# Binder edits against Immunity protein 50

The target is Immunity protein 50: MTLVEDLFTSQDYRRAAEPINWDPLKEQDALDDAQLLDCRVCPTANRAALLFEMRSALFYPMGNSALLVVRGLRSFQWDGVPQQQKLMAFSVVSSRPSRITDGGLRLELEFFPDGKVSVSGDRADFYLLEAHGIPEGPPGYPGRNLDQDRHELPSWNSDCTVLQSATTGAG

The starting design is an 80-residue minibinder: DIEEMLRRLLKEMEEVARTAKSKEEMLERLLELYRRYKEEEVETIEDPEERREARRAFHRVFREFFDEHGLFPFIRKIKR

Computed backbone of the complex, before any changes:
């Protein structure tokens, strides 16, 4: 049994069974129409994570969620938007990985209706996941009860299986 | 001109919907069109603010088209 948060707290990133076909650490716009659900930053571990809903992601025919873990964190910036109505998530409209000095990674995400994230670090792991106990189809769009919507979404304490993974950076 | 690019995109998407022989073919061709326009028309915009606006408008047009044709659930059916 693996919880989503265990992938964030663990140093062992070699648990994936298969390499990922559409590697968001290398391919431009691989995450388009995935949904950003939440972020965590742990300053004392020098680590950040982004939690994604993947059921509507355009280029991923499997998996319902994903976790990006950035290690050796150098920067994390969220530029948000005022909330005018309940939102379940932010839809990715741009996903742009790039290399930075010393072989590190920067990932820049932009969202619909608005908002952006920039995160950079020495290394990153991306895990394509099957979170258990959520519906097979993607969640509804704005206007739904937030508590009901959360039960339909992956969370940090969801039990999950790692389907595919990717890693960038040294060792 | 973002509006002109989106009009051309919609016209091509309508052609795909009219001529595709299956939902699988329609989806494959629409995703190819998505990648082509994104790379050649949207990401090539030099002005950062204009490019950001184009990214959001492009996404909205594709999402609305996918919704109108019931394509999101079909993405998952293909992988079975």
């Amino acid at each position: 049994m693996t919880l989503v948060e265990d992938l964030f707290t663990s140093q062992d990133y070699r648990r994936a069974a298969e390499p990922i076909n559409w590697d968001p650490l290398k391919e431009q716009d691989a995450l388009d129409d995935a949904q950003l659900l939440d972020c965590r930053v742990c300053p004392t571990a020098n680590r950040a994570a982004l939690l994604f809903e993947m059921r509507s992601a355009l280029f991923y025919p499997m998996g319902n969620s994903a976790l990006l873990v950035v290690r050796g964190l150098r920067s994390f910036q969220w530029d948000g938007v005022p909330q005018q109505q309940k939102l379940m998530a932010f839809s990715v409209v741009s996903s742009r990985p790039s290399r930075i000095t010393d072989g590190g990674l920067r990932l820049e995400l932009e969202f619909f209706p608005d908002g952006k994230v920039s995160v950079s670090g020495d290394r990153a792991d991306f895990y394509l996941l099957e979170a258990h106990g959520i519906p097979e189809g993607p969640p509804g769009y704005p206007g739904r009860n937030l508590d009901q919507d959360r039960h339909e979404l992956p969370s940090w304490n969801s039990d999950c299986t790692v389907l595919q993974s990717a890693t960038t950076g040294a060792g | 001109d973002i509006e002109e690019m989106l009009r051309r995109l919609l016209k091509e998407m309508e052609e795909v919907a009219r001529t595709a022989k299956s939902k699988e073919e329609m989806l494959e061709r629409l995703l190819e069109l998505y990648r082509r326009y994104k790379e050649e028309e949207v990401e090539t915009i030099e002005d950062p603010e204009e490019r950001r606006e184009a990214r959001r408008a492009f996404h909205r047009v594709f999402r609305e088209f996918f919704d109108e044709h019931g394509l999101f659930p079909f993405i998952r059916k293909i992988k079975r």

Every structure and binding outcome here is a computational prediction, and none comes from an assay.

1. What is the call on K79L: keep, cut or indifferent? Cut; predicted binding worsens sharply against the starting design. The binder's K79, in the tail after helix 4, rests on target P61. With leucine there, the binder has no reliable modelled placement. Losing the charge may matter, but that modest contact hardly explains so large a drop.

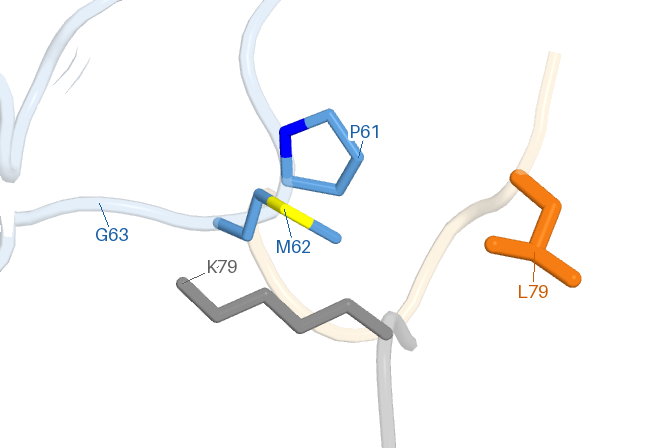
K79L overlaid on the earlier pose near target P61, M62 and G63, with the old side chain gray, the new one orange and target residues blue. Each close-up shows one of several predicted models, with close polar atoms joined by dashes; a bond that most other predictions lack is treated as absent in the text.

2. Is the mutant with L10R and R56K worth synthesizing for tighter binding? Yes; predicted binding improves, and both edits enter the best design so far. On helix 3, K56 keeps arginine's salt bridge to target D114 and adds a hydrogen bond to the target's P113 backbone. Position 10, on helix 1, makes no lasting target contact either way. The lysine offers the visible explanation, but neither edit is tested alone.

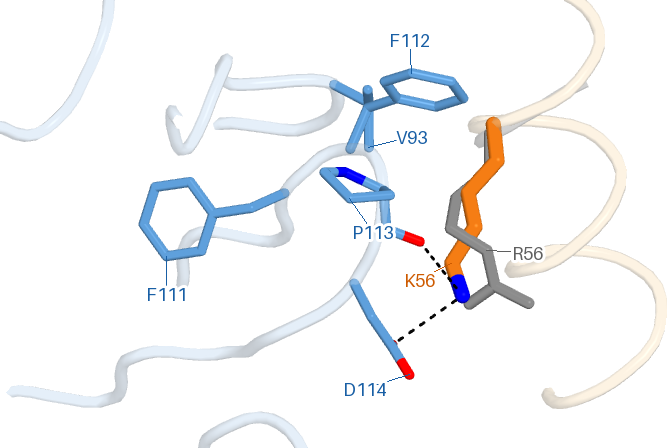
R56K beside target F112, P113 and D114.

3. After E43D and R76H, does the binder attach better than the best design so far? No, it is predicted to attach far less well. E43, on helix 2, forms a salt bridge with target R96, while R76, on helix 4, hydrogen-bonds to the target backbone at M54, R55, Y60, M62 and G63. The mutant finds no dependable pose. Both replacements are shorter, so either may fall short of its partners.

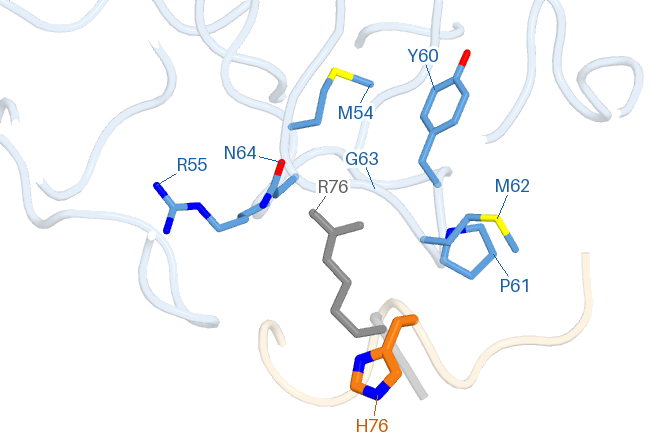
R76H overlaid on the earlier pose near target M54, R55 and Y60 through N64.

4. Do Y34H and K79I leave binding intact? No, they impair predicted binding. Y34, on helix 2, hydrogen-bonds to target D32 and lies against D32, L58 and F59. Histidine gives up the hydrogen bond and F59. I79 sits more fully on target P61 than lysine does, but the binder's I75 loses target L58. The thinner nonpolar contact may be responsible, though the blame cannot be divided between the edits.

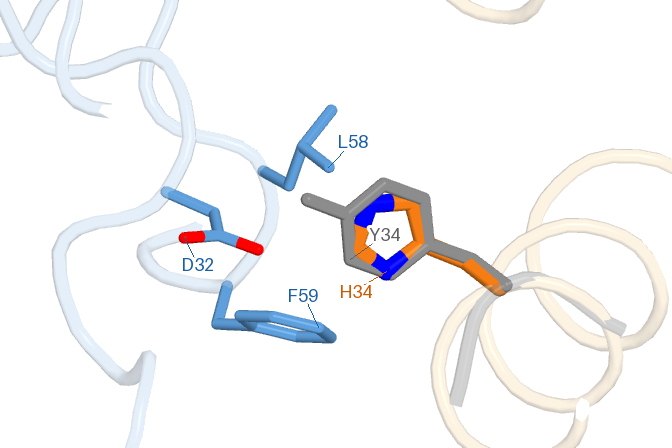
Y34H beside target D32, L58 and F59.

5. If Y34R went into the binder, would the complex be more or less stable? Less stable, by prediction. Arginine trades the hydrogen bond to target D32 for a salt bridge and still touches L58, but both it and the binder's R35 lose target F59. Charge pairing apparently cannot replace a ring that spans the nonpolar patch while offering a hydroxyl to D32.

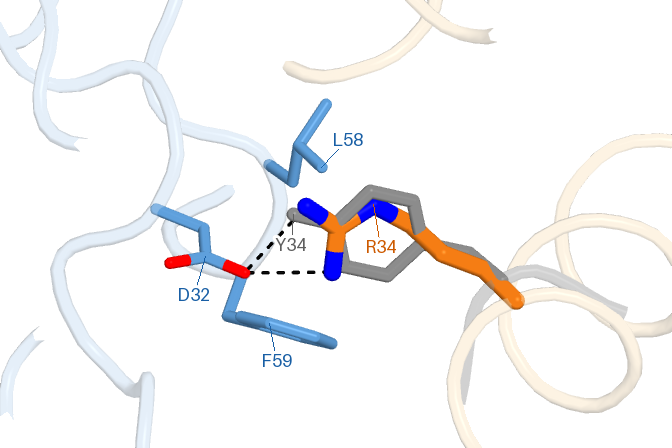
Y34R with target D32, L58 and F59.

6. Do K38H and I78F make the association less stable? Yes, far less stable in the model, which cannot place the binder with confidence. K38, on helix 2, forms salt bridges with target D29 and D32 and hydrogen-bonds to the V93 backbone. I78, in the tail, only grazes target P61. Short, mostly neutral histidine seems a poor substitute in that acidic spot, although the bulkier F78 could also contribute.

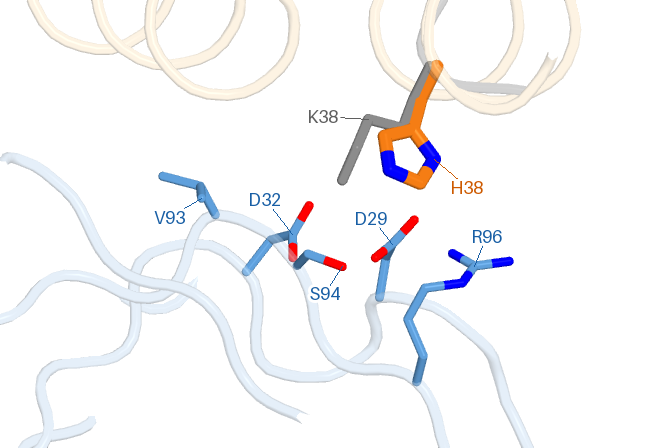
K38H overlaid on the earlier pose near target D29, D32 and V93.

7. Keep, cut or indifferent on R55I with R60K? Cut; predicted binding falls steeply, and no convincing pose emerges. Both positions are on helix 3. The binder's R55 stretches along the target strand residues V93, S94 and E110, forming a salt bridge with E110, while R60 leans on target F112. Isoleucine cannot supply the charge, and lysine lacks arginine's flat end for covering a ring. This pair does not separate the effects.

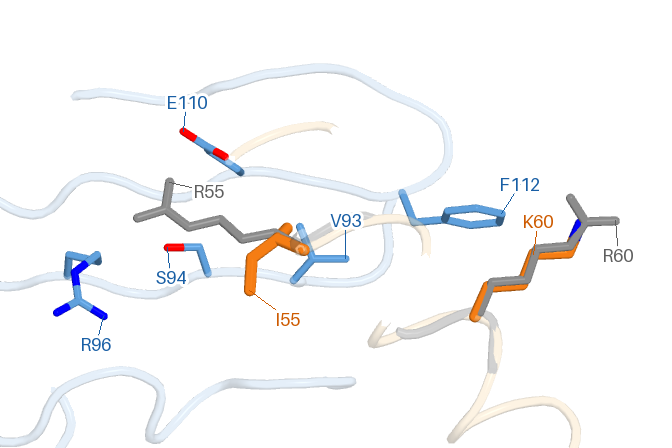
R55I and R60K overlaid on the earlier pose near target V93, S94, E110 and F112.

8. Would the mutant with R55G and I78Q be worth making for tighter binding? No, it probably binds far worse. The model settles on no trustworthy arrangement. Glycine removes the side chain that reaches target V93, S94 and E110, and it tends to loosen helices. Since I78 only brushes target P61, R55G is the likelier cause, though unproven.

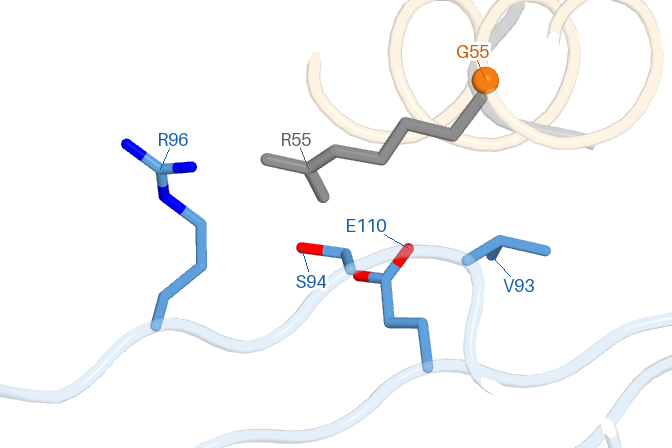
R55G overlaid on the earlier pose near target V93, S94, R96 and E110.

9. With Y34S and R52E, does the binder attach better than before? No, predicted attachment is much weaker, with no reliable pose. Serine removes the ring that covers target L58 and F59. R52, on helix 3, pairs with target D114 and lies against the like-charged K116. Glutamate might suit K116, but it would bring negative charge toward D114. Either edit could account for the loss.

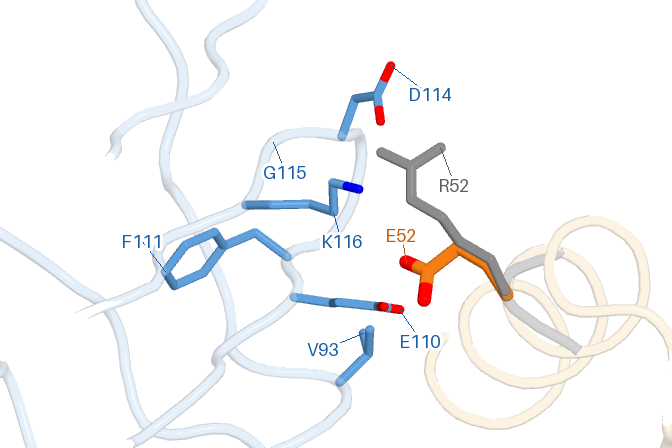
R52E overlaid on the earlier pose near target E110, D114 and K116.

10. Does F72Y leave binding intact? Yes, and it improves predicted binding, joining L10R and R56K in the best design so far. F72, on helix 4, sits against target S56. Tyrosine preserves that contact and also touches and hydrogen-bonds to target D33. The added hydroxyl probably helps by reaching a polar partner without sacrificing the ring's fit.

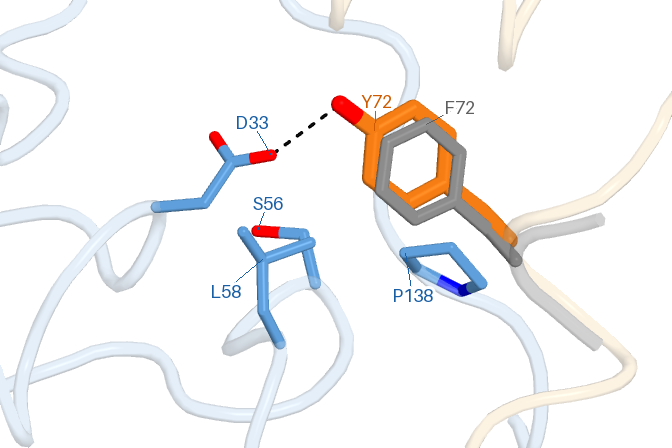
F72Y beside target D33, S56 and L58.

11. Would R55I with R76Y make the complex more or less stable? Much less stable, the prediction says. The binder takes a different pose. Its position 55 leaves target V93, S94 and E110 for W22 and F59. Y76 still touches target R55, but exchanges the M54 backbone hydrogen bond and contact with P61 and M62 for E136, G137 and P138. The new contacts apparently do not compensate for those the arginines made.

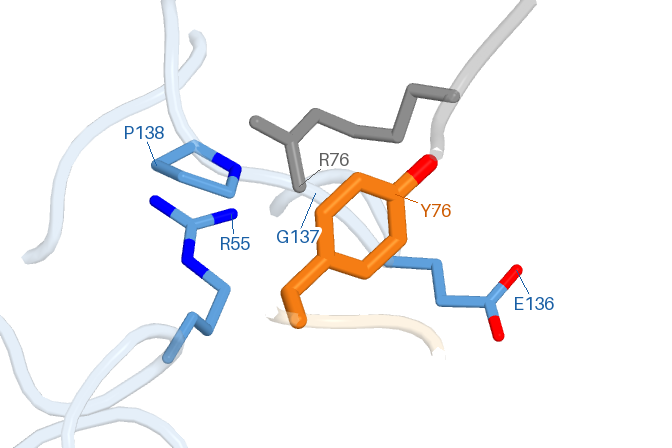
R76Y near target R55, E136, G137 and P138, with the old binder laid onto the new pose.

12. Does R76K make the association less stable? No, predicted stability is about the same, and R76 stays. Lysine retains contact with target R55, P61 and M62 and the hydrogen bond to the M54 backbone. It adds backbone bonds at Y60 and G63 without a clear gain. Either long, positive side chain seems able to serve this loop's carbonyl groups.

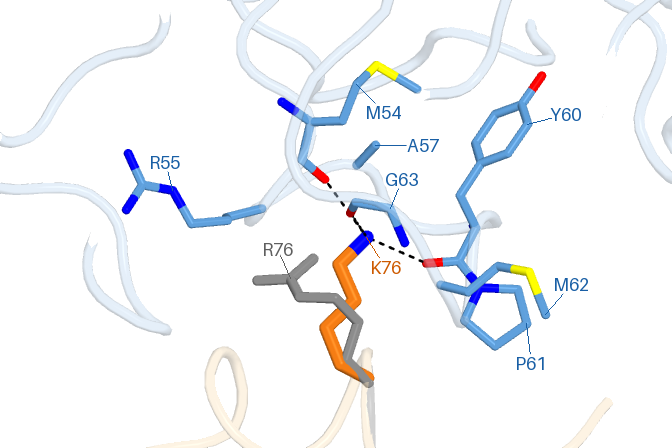
R76K beside target M54, R55 and Y60 through G63.

13. Is R63G one to keep, cut or shrug at? Cut; predicted binding worsens. R63, on helix 3, lies against target F112, whereas glycine holds no steady contact. The binder's Y72 also stops packing against target D33, although E43 gains packing with target R96. Lost cover over F112 and a more flexible helix are both plausible causes.

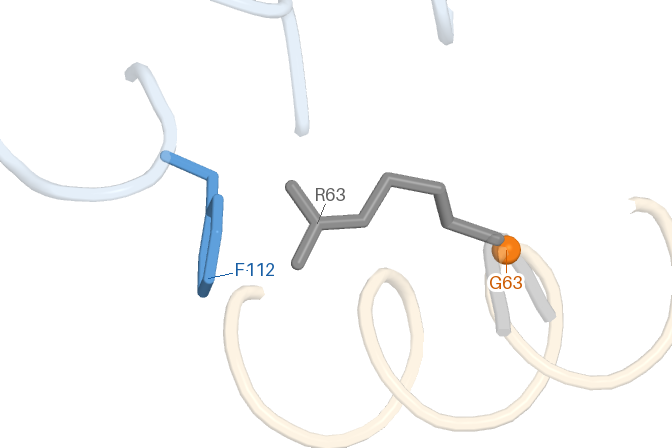
R63G beside target F112.

14. Is the mutant with R35I and Y72I worth synthesizing for a tighter grip? No, it is expected to bind far worse, and its pose is uncertain. R35, on helix 2, lies against target W22 and F59, while Y72 touches target S56 and hydrogen-bonds to D33. Isoleucine has neither arginine's reach toward the aromatic rings nor tyrosine's hydroxyl, so both edits are suspects.

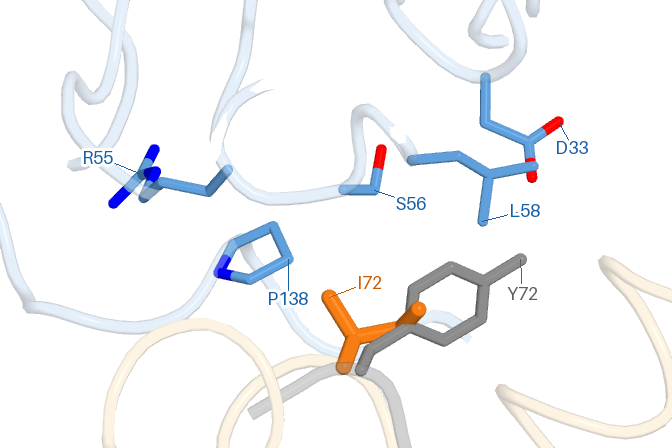
Y72I near target D33, S56 and L58.

15. Following E53Q and R55K, does the binder attach any better? No, it attaches less well in the model. Position 53, on helix 3, has no persistent target contact before or after. K55 keeps the salt bridge to target E110 and contact with V93 and S94, but no longer packs against E110. Arginine's broader tip may fit better, though an indirect effect of E53Q remains possible.

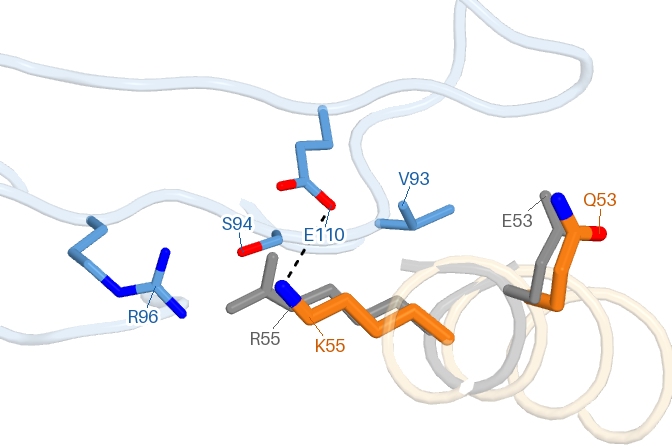
R55K and E53Q, with target V93, S94, R96 and E110.

16. Does R55I alone leave binding intact? No, it severely impairs predicted binding. The binder shifts to another pose, where I55 touches target V93 and F112, with no contact to S94 and no salt bridge to E110. This edit is therefore enough for a large loss. Arginine's length and charge seem to help fix the binder's placement, despite the like-charged target R96 nearby.

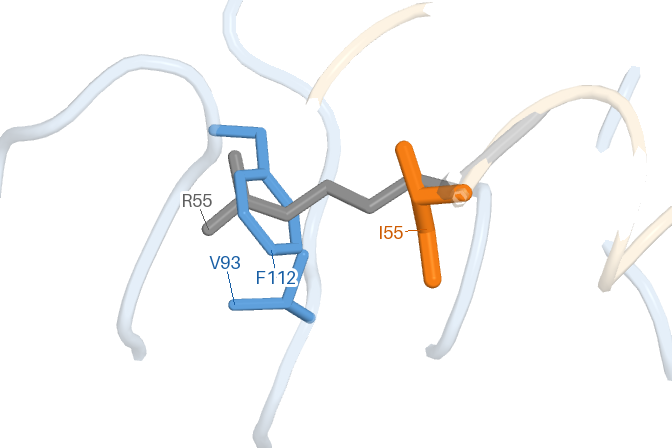
R55I near target V93 and F112, with the old binder laid onto the new pose.

The best design overall carries L10R, R56K and F72Y. It has a confidently modelled interface and is predicted to bind far better than the start: DIEEMLRRLRKEMEEVARTAKSKEEMLERLLELYRRYKEEEVETIEDPEERREARKAFHRVFREFFDEHGLYPFIRKIKR

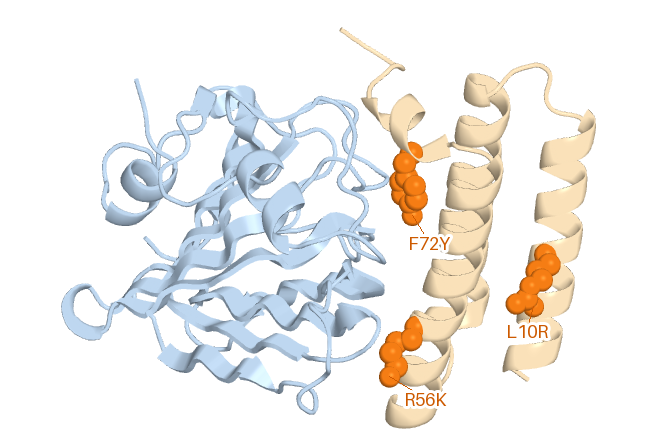
The final complex, with the target pale blue, the binder pale orange and side chains that differ from the start as orange spheres.

The predictions favor a binder that meets this target's acidic residues with long, positive side chains. Binder K38 pairs with target D29 and D32, R55 with E110, and R52 and K56 with D114. Arginine at binder position 55 has the firmest support among these. In the opposite direction, binder E43 pairs with target R96.

They also favor tyrosine at binder positions 34 and 72, where a ring packs while a hydroxyl reaches target D32 or D33. Binder L31, F66 and I75 cover target L58, R35 covers W22 and F59, and H59, R60 and R63 cover F112. At binder position 76, either arginine or lysine suits the target backbone around M54.

The predictions disfavor isoleucine at 55, arginine at 34, glycine at 63 and leucine at 79, each tested alone. Shortening or neutralizing the other charged contacts, or reversing the charge at 52, also looks unfavorable, though that evidence comes from paired edits.